Our target is a bacterial Trm112 family protein, with this sequence: MPTVAPDLVEILICPETKQPVRLMNAAELSRLNERIRGGALRNRGGGEVKQELAEALVREDGRVAYPVDDGIPVMLVEESIELG

Our starting binder is this antibody Fv: VH: EVQLVQSGAEVKKPGASVKVSCKASGYTFTDYWTHWVRQAPGQGLEWIGGIDPKFGLKKYRQKFQGRVTMTADTSTSTVYMELSSLRSEDTAVYYCAREYDDPGSVLDRSYLDVWGQGTLVTVSS VL: DVQVTQSPSSLSASVGDRVTITCRSSQSLSSDLASLLLSWYLHKPGKAPQLLIYEASNRASGVPDRFSGSGSGTDFTLTISSLQPEDFATYYCMQSSRELYTFGQGTKVEIK

Folding the sequences together gives this model.
């Protein structure tokens, strides 16, 4: 199963604010996936988030997550998820 | 033309503070991080920190954390660096520099493409 | 923290010489990614530093062809193919990272 390369994560930034991102830890990811399972979670582009995530990236300020799809970071603002 | 113009030389006593200004022109000030780099006599270049005027984000090298404050005034397109509790080893030429901006980039490809002329700060008893 | 070690610390050369300066970074990134984070600067006394090379091998605007950068991973090289009188200066590599921008110690190129 492909996972995101750790060294790629080291140089990724949010395209909106240029803040660094890091991998979500297991507890953060579990909490996000509970919201996904609960239904009605929408990304910032208004799309429904239906599938649980195997990986996600969280912005340094903790406010936004970017999904990782099959080891590939989806670094698009409209695909990002507000974390509260 | 793109340029950064810094305030003039300063002479300070140990324990004082200094505030150096860096005025940007020829580009959209809020689209770029501005960084500060110094060179003490006989030493190499040393990065101090940087500021993003658009989002108010700041980064400081840990060595300077607690002694340095960077601010930006978007109405005058000016960045300030204040260094407190000065010591003789803070004697240096201080440069501001603009970080290259690649809008919408997802990669942290940082380099310093435009530099100010430098400000000599002398700390002596 | 990333450590950046330049060599040599100084060298003496004549106009027309080929000069090679090396930069070693403690970064553990893959060779393609590490190259994106490495830049070279020229610094003369009394003047602002000047960007020469970005992303390991790209010449900045206005930089003459005699300057070239190469390398990947942890080892990078700046080459001046035929040294000119205006090239006597101190040269710095810089490795960027999300937390630190780190300069090498510098290489002073002096006239022989």
């Amino acid at each position: 199963m492909p996972t995101v390369a750790p060294d790629l994560v080291e140089i990724l930034i949010c395209p909106e604010t240029k803040q660094p991102v890091r991998l979500m830890n297991a507890a953060e990811l579990s909490r996000l996936n509970e919201r996904i399972r609960g239904g009605a979670l929408r990304n910032r582009g208004g799309g429904e988030v239906k599938q649980e995530l195997a990986e996600a990236l969280v912005r340094e300020d903790g406010r936004v997550a970017y999904p990782v799809d099959d080891g590939i970071p989806v670094m698009l603002v409209e695909e990002s998820i507000e974390l509260g | 033309e793109v340029q950064l113009v810094q305030s003039g030389a300063e002479v300070k006593k140990p324990g004082a503070s200094v505030k150096v200004s860096c005025k940007a022109s020829g580009y959209t000030f809020t689209d770029y991080w501005t960084h500060w780099v110094r060179q003490a006599p006989g030493q190499g270049l040393e990065w101090i920190g940087g500021i993003d005027p658009k989002f108010g984000l700041k980064k400081y090298r840990q060595k300077f954390q607690g002694r340095v404050t960077m601010t930006a005034d978007t109405s005058t397109s000016t960045v300030y660096m204040e260094l407190s509790s000065l010591r003789s080893e803070d004697t240096a030429v201080y440069y501001c520099a603009r970080e290259y901006d690649d809008p919408g980039s997802v990669l942290d490809r940082s380099y310093l493409d435009v530099w100010g002329q430098g400000t000599l700060v002398t700390v002596s008893s | 923290d990333v450590q950046v070690t330049q060599s040599p610390s100084s060298l003496s050369a004549s106009v027309g010489d080929r000069v090679t300066i090396t930069c070693r970074s403690s970064q553990s990134l893959s060779s393609d990614l590490a190259s994106l984070l490495l830049s070279w600067y020229l610094h003369k006394p009394g003047k602002a530093p000047q960007l020469l090379i970005y992303e390991a091998s790209n010449r900045a605007s206005g930089v003459p062809d005699r300057f070239s950068g190469s390398g990947s991973g942890t080892d990078f090289t700046l080459t001046i193919s035929s040294l000119q009188p205006e090239d006597f200066a101190t040269y710095y590599c810089m490795q960027s990272s999300r937390e630190l921008y780190t300069f090498g110690q510098g290489t002073k190129v002096e006239i022989k």

Binder residues are marked HC for heavy chain or LC for light chain, numbered sequentially along each, and unmarked residues belong to the target. The site is a short helix, Asp7 to Ile11, and the stretch that follows through Val21, with Met75 alongside. The light chain mainly covers the helix, while the heavy chain reaches from Ile11 along the following loop. All our structures and binding effects are computed rather than measured, and they may be mistaken.

## Variant 1: HC Asp101Tyr

If HC Asp101Tyr is made, the binder is predicted to bind about as well as our first baseline, the starting design. This CDR-H3 position trades a salt bridge with Lys18 for packing against it. HC Asp31 and HC Trp33 also gain contacts with Lys18, while LC Ser30 loses a hydrogen bond to Asp7. These changes may cancel out, and we keep the aspartate.

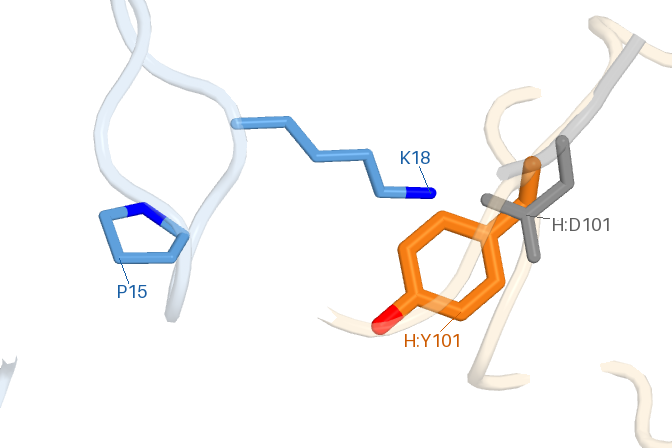
HC Asp101Tyr is shown with the old side chain in gray, the new one in orange, and target Pro15 and Lys18 in blue. Throughout, dashed lines are the polar contacts of just the one model drawn; the text goes by what most predictions agree on, which may be fewer bonds.

## Variant 2: LC Leu33Arg

The LC Leu33Arg variant is modelled as a far worse binder than the baseline. The CDR-L1 leucine rests against Asp7 and Ile11, and with arginine the complex cannot be placed reliably. A charged group may be unwelcome beside hydrophobic Ile11, even with an aspartate nearby. Leucine stays.

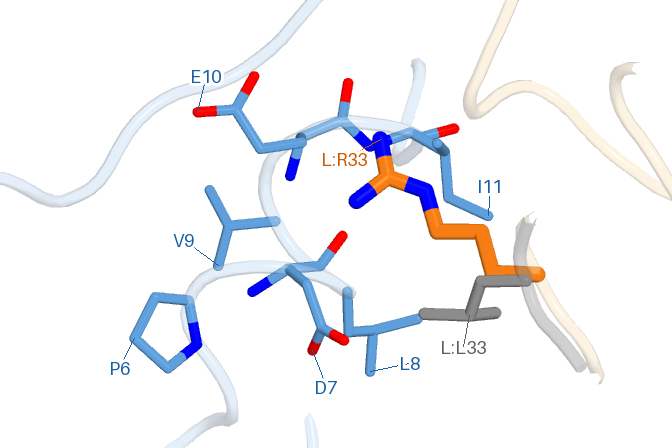
LC Leu33Arg is laid onto the earlier pose, beside target Asp7, Glu10 and Ile11.

## Variant 3: HC Leu107Tyr

Against the baseline, HC Leu107Tyr is predicted to leave a much poorer binder. This CDR-H3 leucine also lies against Ile11. Tyrosine may be too bulky or polar here, but we have no dependable structure of the variant to check. We retain leucine.

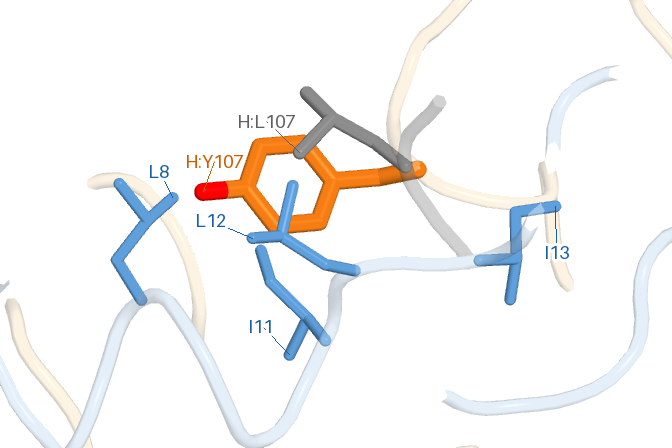
HC Leu107Tyr is overlaid on the earlier pose, near target Leu8, Ile11, Leu12 and Ile13.

## Variant 4: HC Val106Leu and LC Leu33Phe

The computed outcome of HC Val106Leu with LC Leu33Phe is a large loss of binding. In CDR-H3, HC Val106 nestles among Leu12, Pro15 and Met75, its backbone hydrogen-bonded to that of Ile13, while LC Leu33 meets the helix. Both replacements are hydrophobic, which suggests a problem of shape. No trustworthy pose emerges, and we cannot blame either substitution alone. Neither is kept.

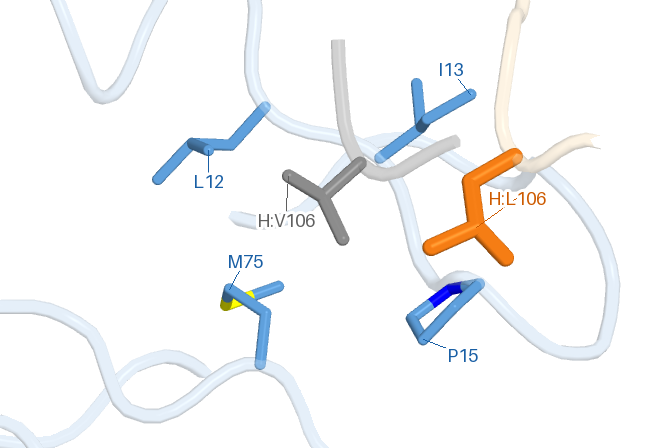
HC Val106Leu is placed on the earlier pose, among target Leu12, Ile13, Pro15 and Met75.

## Variant 5: LC Leu29Phe

The LC Leu29Phe variant is expected to bind more strongly. This CDR-L1 position leans on Glu10 both before and after, so the contacts alone don't explain the gain. Perhaps the broad ring covers more of the glutamate's carbon chain. This becomes the baseline.

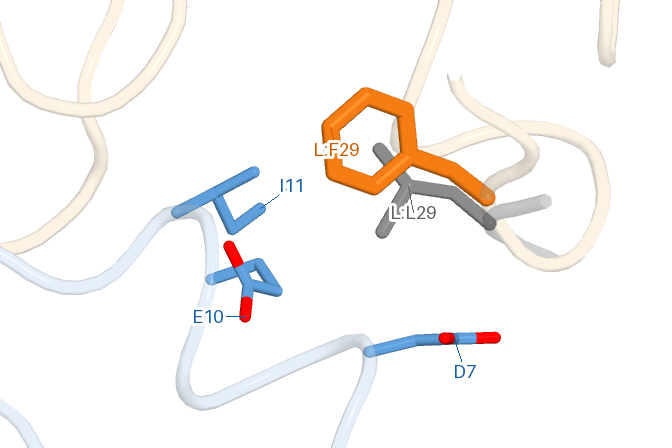
LC Leu29Phe appears with target Asp7, Glu10 and Ile11.

## Variant 6: HC Trp33Tyr and HC Asp52Asn

Applied to the baseline, HC Trp33Tyr with HC Asp52Asn favors predicted binding. In CDR-H1, tryptophan only grazes Thr17 and Lys18, whereas tyrosine hydrogen-bonds to the Thr17 backbone and packs against Lys18. HC position 52, in CDR-H2, makes no lasting target contact either way, and LC Ser30 loses a backbone hydrogen bond to Asp7. Tyrosine offers the more visible explanation, but neither substitution is tested alone. We carry both forward.

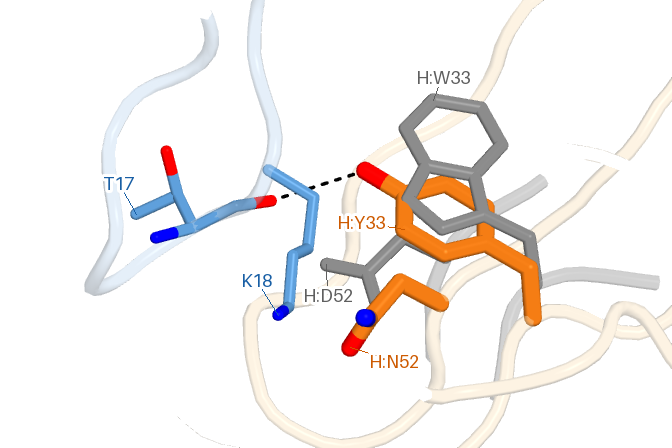
HC Trp33Tyr and HC Asp52Asn are drawn with target Thr17 and Lys18.

## Variant 7: LC Arg98Glu

If we make LC Arg98Glu, we expect weaker binding. The CDR-L3 arginine touches Pro20 and hydrogen-bonds to the Val21 backbone. Glutamate keeps the packing but loses the bond, plausibly because its side chain cannot donate one. Nearby Glu10 may also repel it. Arginine remains.

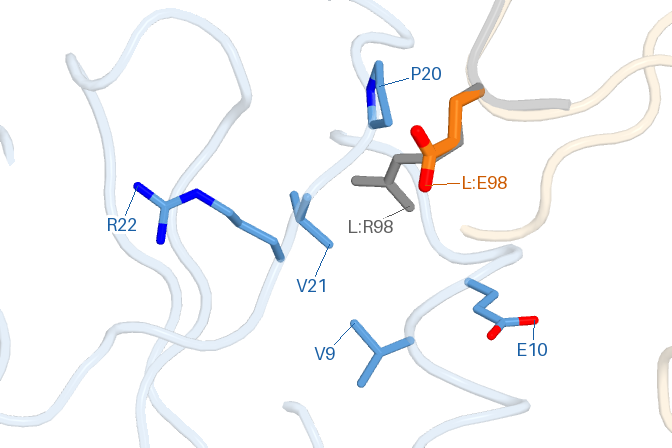
LC Arg98Glu is shown near target Glu10, Pro20 and Val21.

## Variant 8: LC Ser31Gly and LC Arg98Gly

The variant combining LC Ser31Gly and LC Arg98Gly is a worse binder than the baseline in the prediction. The CDR-L1 serine's faint touch on Asp7 disappears, as does the arginine's hold on Pro20 and Val21. Losing the Val21 bond again fits the previous result, though either glycine could also loosen its loop. We discard both.

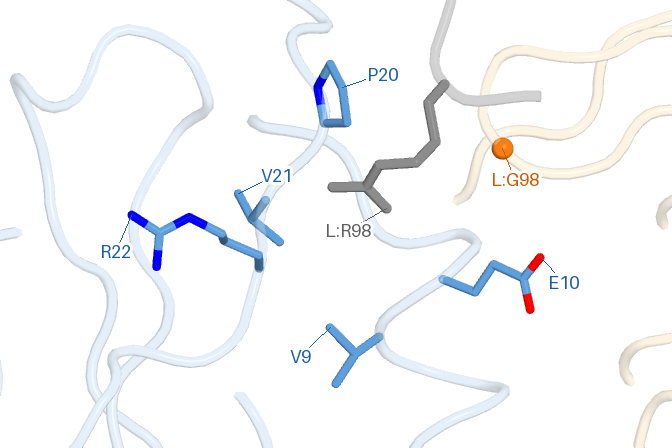
LC Arg98Gly appears with target Glu10, Pro20 and Val21.

## Variant 9: HC Phe55Ser

HC Phe55Ser is predicted to leave us with a far poorer binder. The CDR-H2 ring lies across Glu16 and Thr17, and the small serine holds on to neither. HC Tyr33 also loses its bond to the Thr17 backbone, so the ring may support its neighbor. New light-chain contacts with Asp7 and Glu10 apparently cannot compensate. Phenylalanine stays.

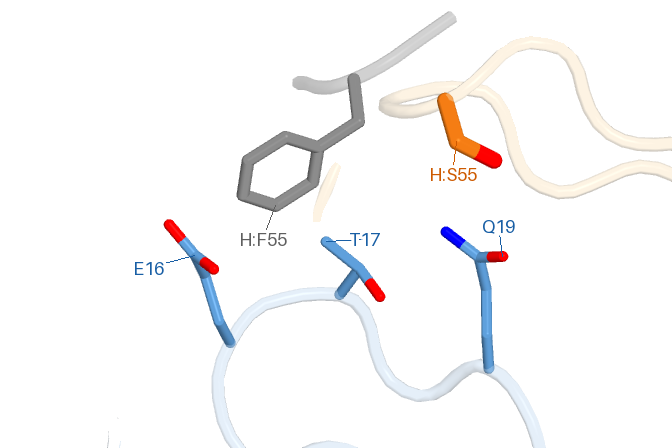
HC Phe55Ser is drawn beside target Glu16, Thr17 and Gln19.

## Variant 10: HC Gly104Trp

The modelled outcome of HC Gly104Trp is a loss of binding. This CDR-H3 glycine just brushes Pro15 and Lys18, and tryptophan, for all its size, finds no stable contact. The loop may need glycine's compactness or backbone freedom. The baseline stands.

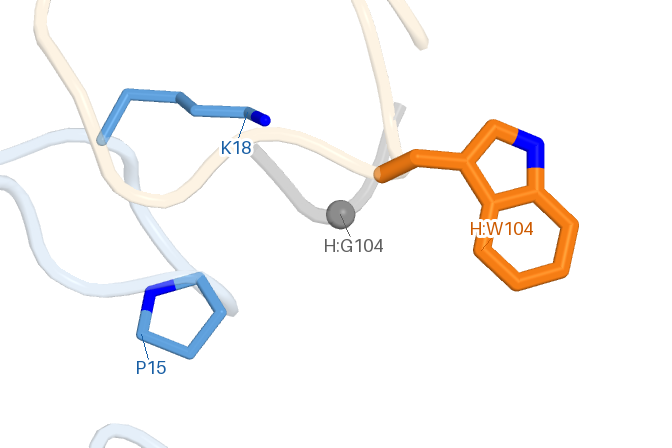
HC Gly104Trp is shown with target Pro15 and Lys18.

## Variant 11: HC Phe55Tyr

The HC Phe55Tyr variant is expected to bind about as strongly as the baseline. Tyrosine preserves the packing against Glu16 and Thr17 and adds a hydrogen bond to the Glu16 backbone. Set beside the serine result, this suggests that the ring matters most, and the new bond may only repay the cost of taking a hydroxyl out of water. We keep phenylalanine.

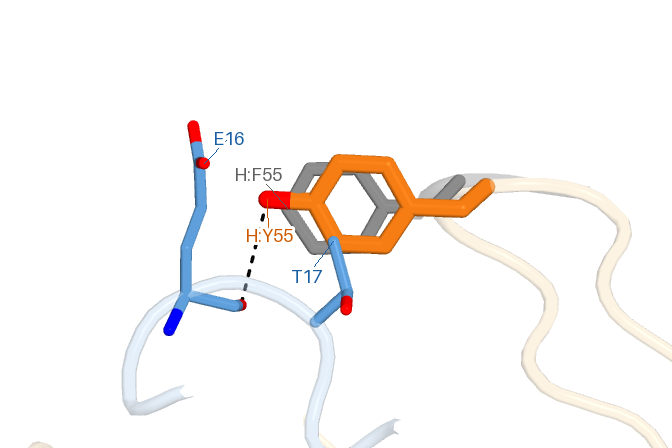
HC Phe55Tyr appears beside target Glu16 and Thr17.

## Variant 12: LC Leu37Ile

Applied to the baseline, LC Leu37Ile is computed to be roughly binding-neutral. Moving the branch point of this CDR-L1 side chain removes its contact with Ile11, while LC Gln27 gains a hydrogen bond to Glu10. Perhaps these balance, or perhaps the lost contact matters little. Leucine is retained.

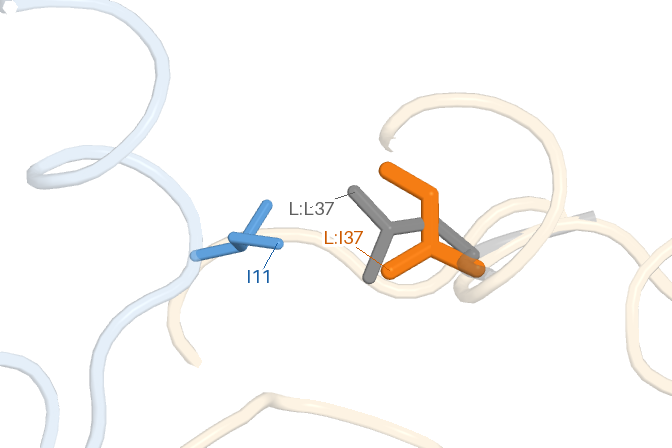
LC Leu37Ile is drawn with target Ile11.

## Variant 13: HC Asp108Asn

If HC Asp108Asn is made, the binder is predicted to bind worse. This CDR-H3 position keeps its main-chain hydrogen bond with Ile11 but stops packing against Ile11 and Ile13. LC Ser30 also exchanges its hydrogen bond to Asp7 for a backbone one. Since asparagine is nearly the same size, aspartate's charge or hydrogen-bonding pattern may help position the loop. Aspartate stays.

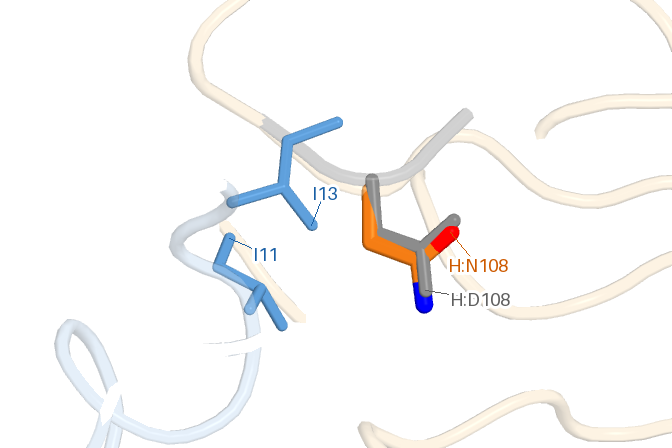
HC Asp108Asn is shown near target Ile11 and Ile13.

## Variant 14: LC Ser30His

The LC Ser30His variant is modelled to be about as good a binder as the baseline. In CDR-L1, serine's hydrogen bond to Asp7 gives way to a glancing contact. HC Asp102 loses a backbone bond to Lys18, and LC Phe29 loses its packing against Glu10. The contacts don't explain why this costs so little. We keep serine.

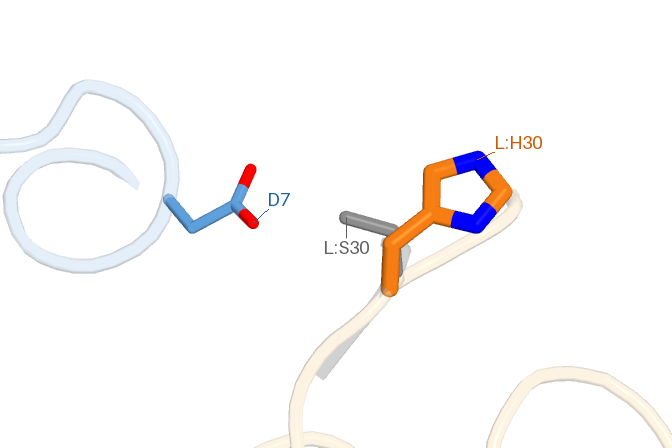
LC Ser30His appears next to target Asp7.

## Variant 15: LC Glu99Lys

Against the baseline, LC Glu99Lys is predicted to give a better binder. The CDR-L3 glutamate rests on Pro20 but sits close to another negative charge, Glu60. Lysine keeps the Pro20 contact and adds packing against Lys18, while LC Ser30 regains its backbone bond to Asp7. Relief of charge repulsion is a likely contributor. We carry lysine forward.

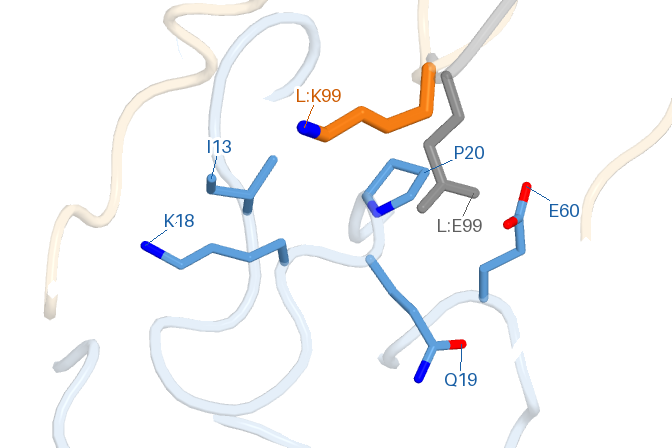
LC Glu99Lys is drawn among target Lys18, Pro20 and Glu60.

## Variant 16: HC Val106Ile

The predicted outcome of HC Val106Ile is no real change in binding. Isoleucine preserves the contacts with Leu12, Pro15 and Met75 and the backbone pairing with Ile13. Like valine, it branches at the beta carbon, which may suit this spot. Leucine does not, but we only see it alongside a second substitution. Valine stays.

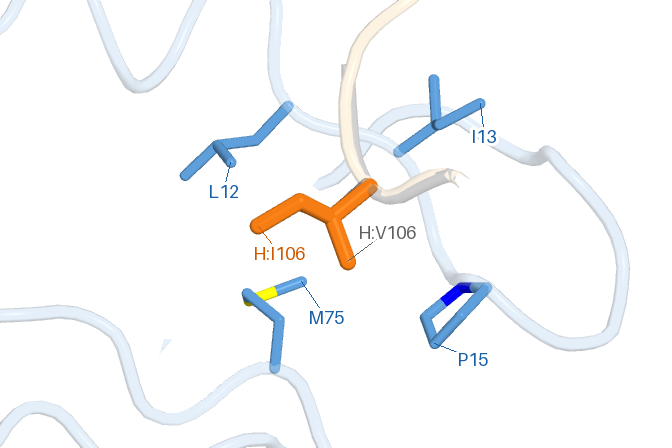
HC Val106Ile is shown among target Leu12, Ile13, Pro15 and Met75.

## What this target wants

Our best design carries HC Trp33Tyr, HC Asp52Asn, LC Leu29Phe and LC Glu99Lys. Its interface is confidently modelled, and it is predicted to bind far better than the start.

Here is its sequence: VH: EVQLVQSGAEVKKPGASVKVSCKASGYTFTDYYTHWVRQAPGQGLEWIGGINPKFGLKKYRQKFQGRVTMTADTSTSTVYMELSSLRSEDTAVYYCAREYDDPGSVLDRSYLDVWGQGTLVTVSS VL: DVQVTQSPSSLSASVGDRVTITCRSSQSFSSDLASLLLSWYLHKPGKAPQLLIYEASNRASGVPDRFSGSGSGTDFTLTISSLQPEDFATYYCMQSSRKLYTFGQGTKVEIK

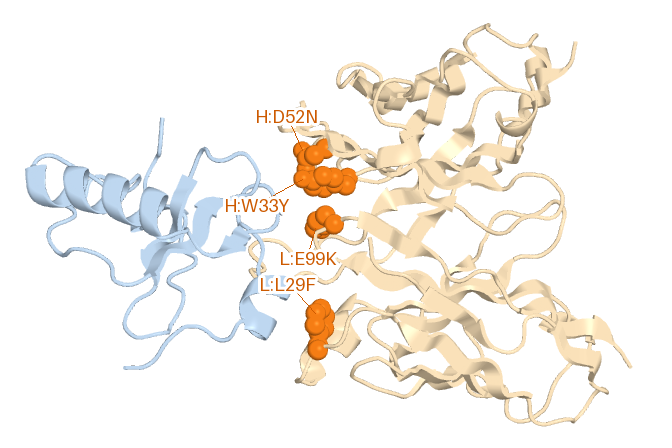
The whole final complex shows the target in pale blue, the binder in pale orange, and side chains changed from the start as orange spheres.

Around Ile11 and the hydrophobic patch next to it, the predictions favor aliphatic side chains: leucine at LC 33 and HC 107, and valine or isoleucine at HC 106. CDR-H3 pairs with the target's backbone here, and fares better with HC Gly104 and HC Asp108 intact.

On either side, they favor aromatic rings: phenylalanine at LC 29 against Glu10, and phenylalanine or tyrosine at HC 55 over Glu16 and Thr17. They also favor HC Tyr33, which reaches the Thr17 backbone, at least when paired with HC Asn52.

Near the target's acidic residues, they favor positive charge. In the final model, LC Arg98 forms a salt bridge with Glu10 while holding the Val21 backbone, HC Lys59 pairs with Glu60, and LC Lys99 replaces an acid near that same glutamate.

Finally, the predictions argue against acids at LC 98 and LC 99, arginine at LC 33, large rings at HC 104 or HC 107, and trading the ring at HC 55 for a small polar side chain.